# Shaping a minibinder against a GIY-YIG nuclease family protein

The starting design is a helical minibinder of 78 residues. Its fourth helix lies across a strand and a helix of the target, a GIY-YIG nuclease family protein from a Dehalococcoidia bacterium, with its third and fifth helices alongside. All structures and binding outcomes here are computed, not measured.

Target sequence: MAINKPWLRFTRENVEKAPDCQGIYEICSLTPEGKRLWRLGKVHNLRQRLITRLTDPPPPENCYFRYFEAGLSHDIDVLAGALFDSYTRPAREAWEEENKP

Starting binder: SRYSPEELARRLKRAVADNPEALREFRRRLERSGNAAFAFMFRNSSEDQFELSVEILLELAENREKRRRLIAALRRAA

Predicted starting complex, target first:
Amino acid sequence: MAINKPWLRFTRENVEKAPDCQGIYEICSLTPEGKRLWRLGKVHNLRQRLITRLTDPPPPENCYFRYFEAGLSHDIDVLAGALFDSYTRPAREAWEEENKP
Amino acid sequence: SRYSPEELARRLKRAVADNPEALREFRRRLERSGNAAFAFMFRNSSEDQFELSVEILLELAENREKRRRLIAALRRAA
Repeated sequence: MAINKPWLRFTRENVEKAPDCQGIYEICSLTPEGKRLWRLGKVHNLRQRLITRLTDPPPPENCYFRYFEAGLSHDIDVLAGALFDSYTRPAREAWEEENKP
Repeated sequence: SRYSPEELARRLKRAVADNPEALREFRRRLERSGNAAFAFMFRNSSEDQFELSVEILLELAENREKRRRLIAALRRAA
């Protein structure tokens, strides 16, 4: 599963526009080879966490982010788990290959 | 690559300090099927624990020796 929202430049200006509600987010660095995941999270306050991710440690160059505002009918643990599964599939497949009898 | 397997083990222990059984189960699953261990342990975790699990998996994805050292560090820190 992926967040079906446009990517925004990861800047304080854009981060401050995020809502102060629960949700999930992802932050990637854009390289010549493609997007590379830097952060993936679930939170009770999107704006607060994204502001925190602007500093210490500072993000890599050329970062973009997007988020999904989760309403009361959503379970952010389920949403985050699906996103985690999607991003980790290559590593999971490599480990499974290593562990085959 | 910013964190040694020993530092990752310490961070994991701190993240789940009030549930040592979960850490032992994570270690057992990591030895058998590494990716399933992360999904099992951290899916319903706190916000910080979830983000840490993503960092750990990304750090370990391409490095079998780091995975082995992490398992050893988790065993030593009983």

Every replacement is made in the binder, on the running best, which changes only when a trial improves on it.

## The start of the fourth helix

Binder Phe50 rests against target Leu40, Gly41, Lys42, Ala80 and Phe84. Does F50M help or hurt predicted binding? It hurts. The variant cannot be placed reliably on the target, perhaps because a flexible chain fills this site less well than a flat ring.

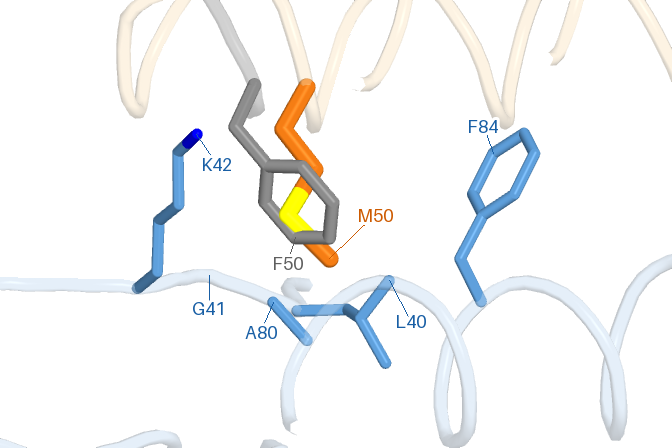
F50M beside target Leu40, Gly41, Lys42, Ala80 and Phe84, with the old side chain gray, the new one orange and target residues blue. Each close-up shows one of several predicted models, with close polar atoms joined by dashes; the description keeps to bonds found in a majority of the models.

Binder Glu51 hydrogen-bonds to target Tyr25 and forms salt bridges with Arg39, Arg49 and Arg53. So if I introduce E51V, does predicted binding go down? Yes, it drops sharply, and the pose becomes uncertain. This arginine cluster probably needs a negative partner.

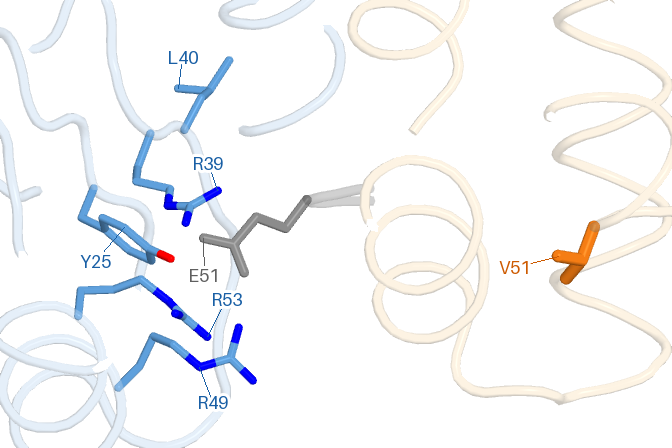
E51V, overlaid on the earlier pose, with target Tyr25, Arg39, Arg49 and Arg53.

## The amino terminus and the target's helical face

Binder Tyr3 makes no lasting contact. Does Y3R give better predicted affinity than the running best has? Yes, and it is kept. Arg3 sits near the similarly charged target Arg39, which hardly explains the gain, though binder Asn35 picks up a backbone hydrogen bond with target Glu96.

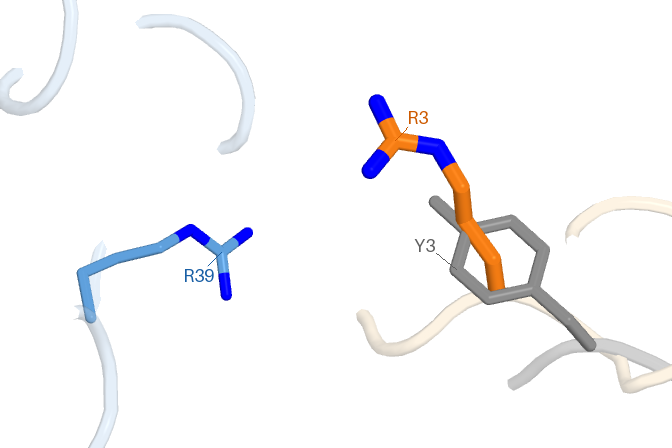
Y3R with target Arg39.

Binder Phe42 touches target Phe84, binder Leu58 touches target Leu37, and binder Ala61 just grazes target Ala91. Does F42L+L58M+A61Y show enhanced predicted affinity? Yes, and all three carry forward. Leu42 still meets Phe84, Met58 also reaches target Tyr87, and Tyr61 spreads over target Phe84, Thr88, Ala91, Arg92 and Trp95. Broader packing plausibly helps, but no single replacement can be credited.

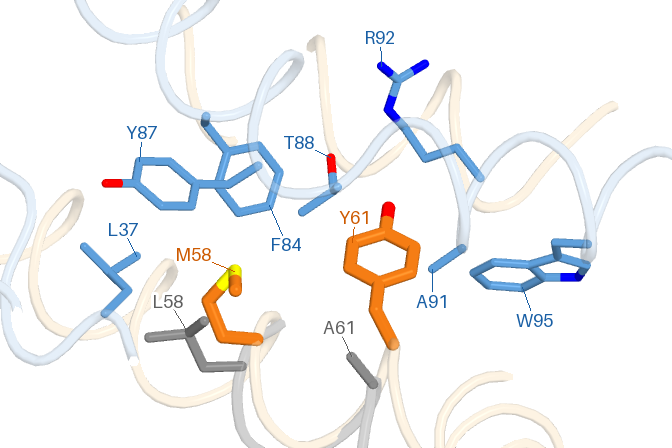
A61Y and L58M with target Leu37, Phe84, Tyr87, Thr88, Ala91, Arg92 and Trp95.

Binder Asn35 hydrogen-bonds to the backbone of target Arg92 and lies against Arg92 and Trp95. Does N35E help or hurt in the model? It hurts. Glu35 only brushes Arg92 and target Glu96. Unlike an amide, its carboxylate cannot donate a hydrogen bond, and Glu96 may repel it.

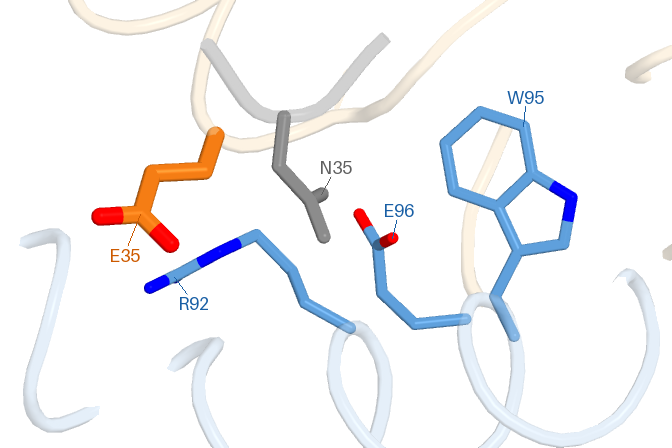
N35E with target Arg92, Trp95 and Glu96.

Binder Ser33 hydrogen-bonds to target Glu96. If I introduce S33E, does computed binding go down? Yes, steeply. Glu33 finds no stable partner, and binder Asn35 loses its bond to target Arg92. An acid facing another acid is the likely trouble.

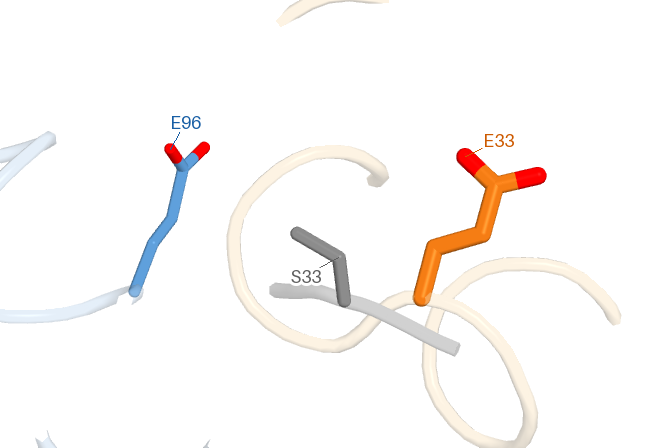
S33E with target Glu96.

Binder Gly34, at the start of the third helix, skims target Trp95. Does G34P give better predicted affinity? Yes, and it joins the running best. Pro34 lies against the tryptophan ring and may also stiffen the helix's first turn, although some packing elsewhere is lost.

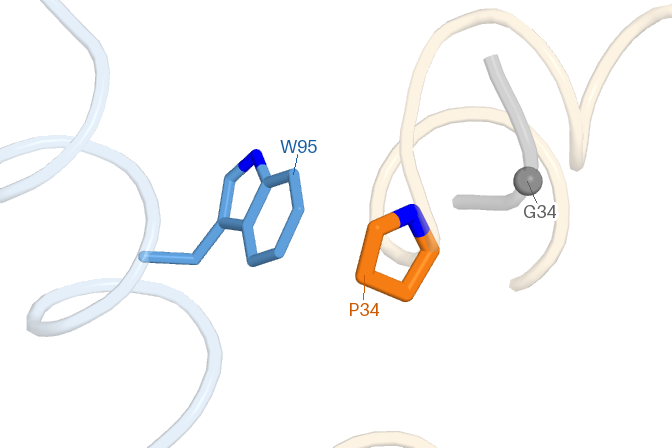
G34P with target Trp95, the old binder overlaid on the new pose.

## The fourth helix and the binder's body

Binder Asp48 forms a salt bridge with target Arg49. Does the D48H variant show enhanced predicted affinity? No, diminished. His48 holds no steady contact, presumably because a mostly neutral ring cannot replace the negative charge.

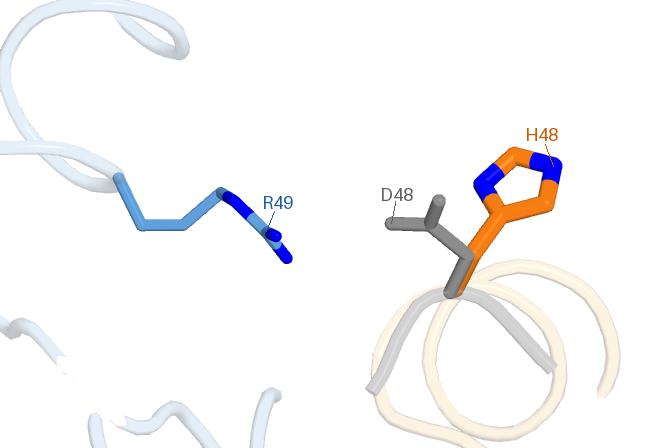
D48H with target Arg49.

Binder Phe50 still spans target Leu40, Gly41, Lys42, Ala80 and Phe84. Does F50L help or hurt the prediction? It hurts. Of those partners, Leu50 keeps only Gly41 and Lys42, and the binder shifts. As with methionine, greasiness seems insufficient without the ring's breadth.

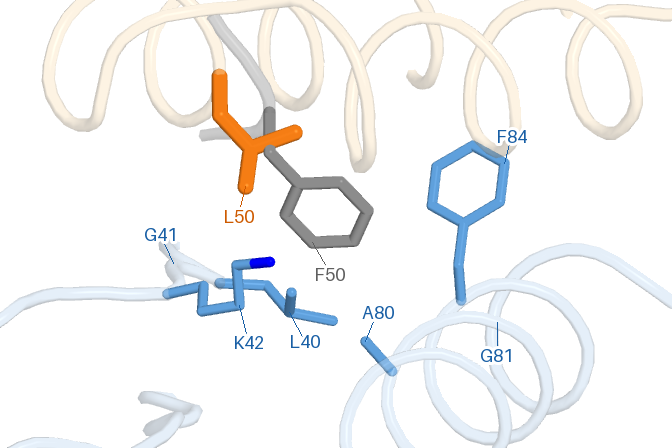
F50L with target Leu40, Gly41, Lys42, Ala80, Gly81 and Phe84.

Binder Val16 and Met41 have no regular contact with the target. So if I introduce V16S+M41A, does predicted binding go down? No, it goes up, and both stay. Neither new residue engages the target, but the pose moves and binder Phe38 meets target Gly81. The effect appears indirect and cannot be assigned to either replacement.

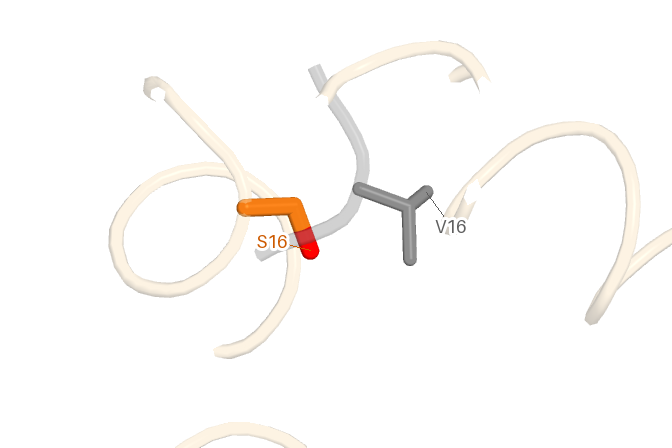
V16S, with no target residue near enough to draw.

Binder Leu57 leans on target Phe84. Does L57A give better modelled affinity than the running best has? No, poorer. Ala57 still touches Phe84 but probably covers less of it, and binder Leu42 loses its contacts with target Lys42 and Asp77.

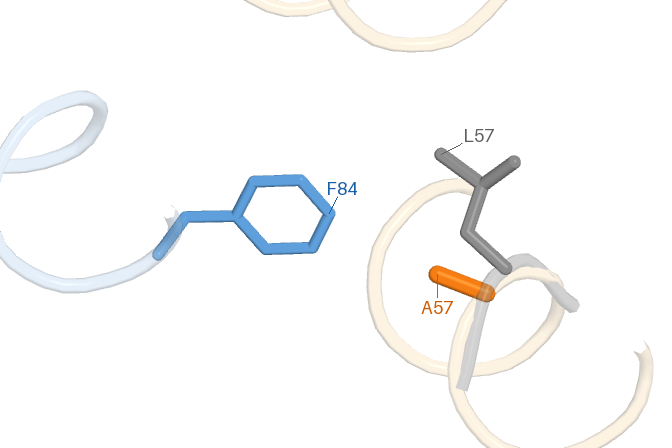
L57A with target Phe84.

Binder Asp18 sits in a loop without a target partner. Does D18G show enhanced predicted affinity? No, comparable, so it is not kept. Gly18 has no partner either, suggesting that this side chain matters little.

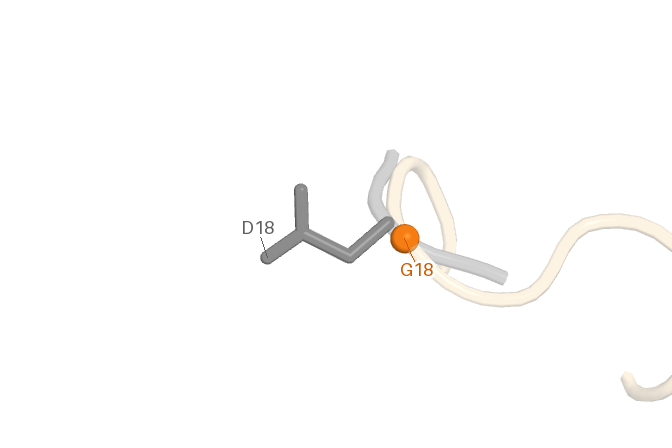
D18G, with no target residue within drawing range.

Binder Glu55 forms a salt bridge with target Arg39, while binder Asp18 remains free. Does D18G+E55P help or hurt predicted binding? It hurts badly. Neither new residue holds a contact. Since D18G alone is neutral, proline is the likely cause: it removes the bridge and may distort the helix.

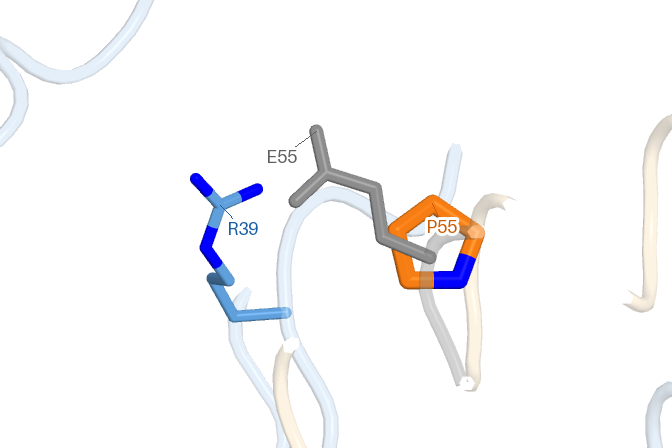
E55P with target Arg39.

Binder Ala36 has no steady target contact, and binder Leu57 rests on target Phe84. If I introduce A36E+L57A, does predicted binding go down? Yes, by a lot. Ala57 again touches Phe84, and Glu36 finds no partner. The loss exceeds that of L57A alone, so Glu36 seems to add a cost that its contacts do not explain.

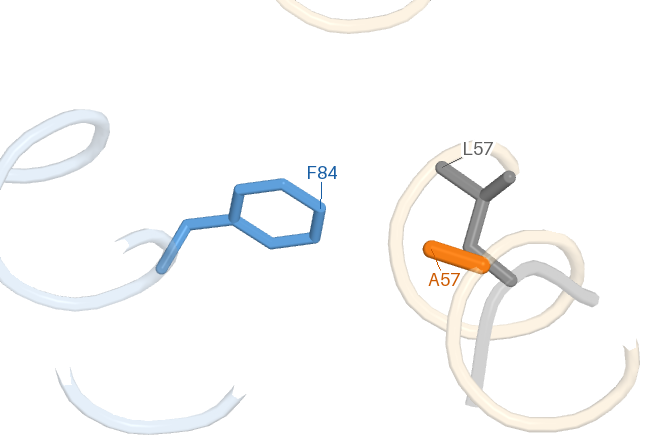
L57A with target Phe84.

## The interface's rim and center

Binder Glu62 forms a salt bridge with target Arg36. Does E62Y give better predicted affinity? Yes, and it is carried forward. Tyr62 hydrogen-bonds to the backbone of target Tyr87 and lies against Ala91. Together these apparently outweigh a salt bridge at the edge.

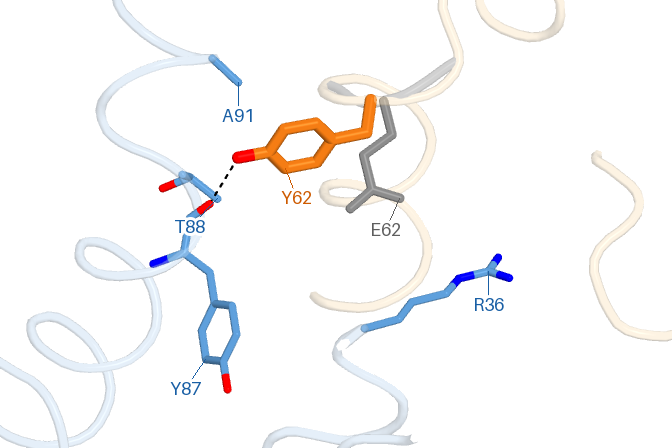
E62Y with target Arg36, Tyr87, Thr88 and Ala91.

Binder Phe50 now covers target Leu40, Gly41, Lys42 and Ala80. Does F50M show enhanced predicted affinity in this setting? No, greatly diminished. Met50 reaches only Gly41 and Lys42, much as leucine did, which again suggests that the site needs the ring.

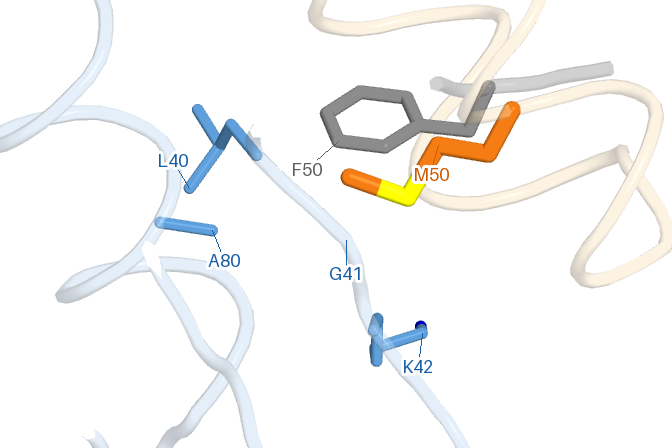
F50M with target Leu40, Gly41, Lys42 and Ala80.

Binder Arg11 lies near target Arg39, and binder Ser33 now has no steady partner. Binder Glu51 contacts target Tyr25 and Gly41 and pairs with Arg49 and Arg53. Does R11L+S33R+E51R help or hurt in the model? It hurts severely, leaving no dependable pose. Placing Arg51 among target arginines is the obvious suspect, consistent with E51V, but the three replacements are not separated.

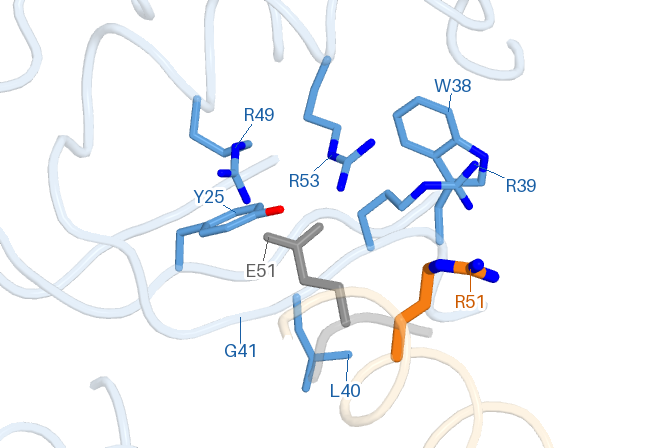
E51R with target Tyr25, Arg39, Gly41, Arg49 and Arg53.

Binder Arg3 now sits near target Arg36, another positive charge. So if I introduce R3V, does predicted binding go down? No, it holds steady, and the running best stands. Val3 makes no lasting contact, and binder Arg2 comes near Arg36 instead. Arginine itself seems dispensable at position 3.

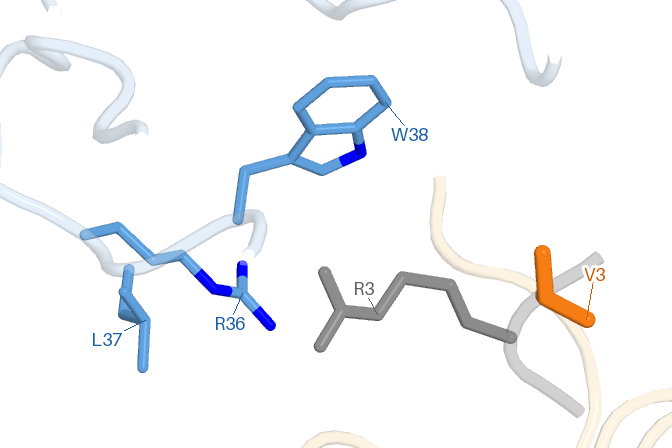
R3V with target Arg36, Leu37 and Trp38.

Binder Arg3 is still beside target Arg36, and binder Leu57 is on target Phe84. Does R3W+L57F give better predicted affinity? No, far poorer. Trp3 meets target Pro57, and Phe57 reaches target Phe84, Thr88 and Ala91, but the binder shifts and its Leu42 loses a backbone hydrogen bond with target Lys42. Either bulky ring could be displacing it, so added contacts need not mean a better fit.

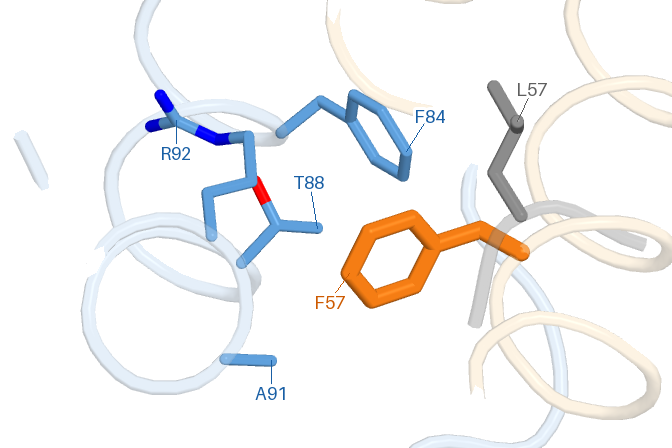
L57F with target Phe84, Thr88, Ala91 and Arg92.

## What this target wants

The overall best design carries Y3R+V16S+G34P+M41A+F42L+L58M+A61Y+E62Y. It has a confidently modelled interface and is predicted to bind far better than the start.

Final binder: SRRSPEELARRLKRASADNPEALREFRRRLERSPNAAFAFALRNSSEDQFELSVEILMELYYNREKRRRLIAALRRAA

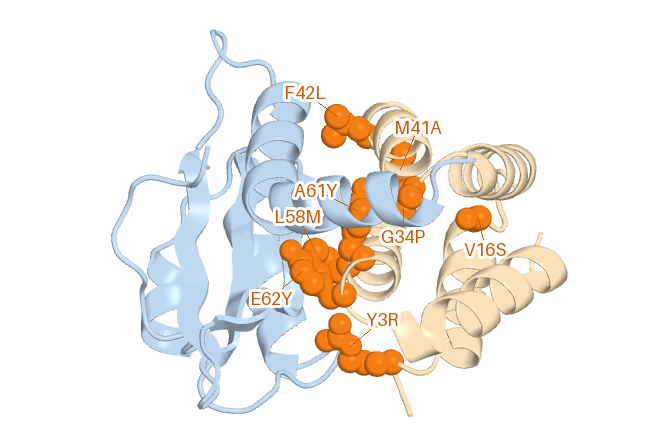
The final complex, with the target pale blue, the binder pale orange and side chains that differ from the start as orange spheres.

The predictions favor a fourth helix that is acidic where it faces the target's arginines. Binder Asp48 pairs with target Arg49, Glu51 with Arg49 and Arg53, and Glu55 with Arg39. Between them, binder position 50 prefers phenylalanine over target Leu40, Gly41, Lys42 and Ala80.

Along the target's helix, the predictions favor close packing: binder Leu57 on Phe84, Pro34 on Trp95, and Tyr62 by Tyr87 and Ala91. Binder Met58 and Tyr61 extend that surface, although they are tested only together with Leu42. Binder position 35 does better with an amide than an acid beside target Arg92.

The predictions argue against removing the acids at binder positions 48 and 51, swapping Phe50 for methionine or leucine, shrinking Leu57, putting proline at 55, or placing glutamate at 33 or 35 near target Glu96.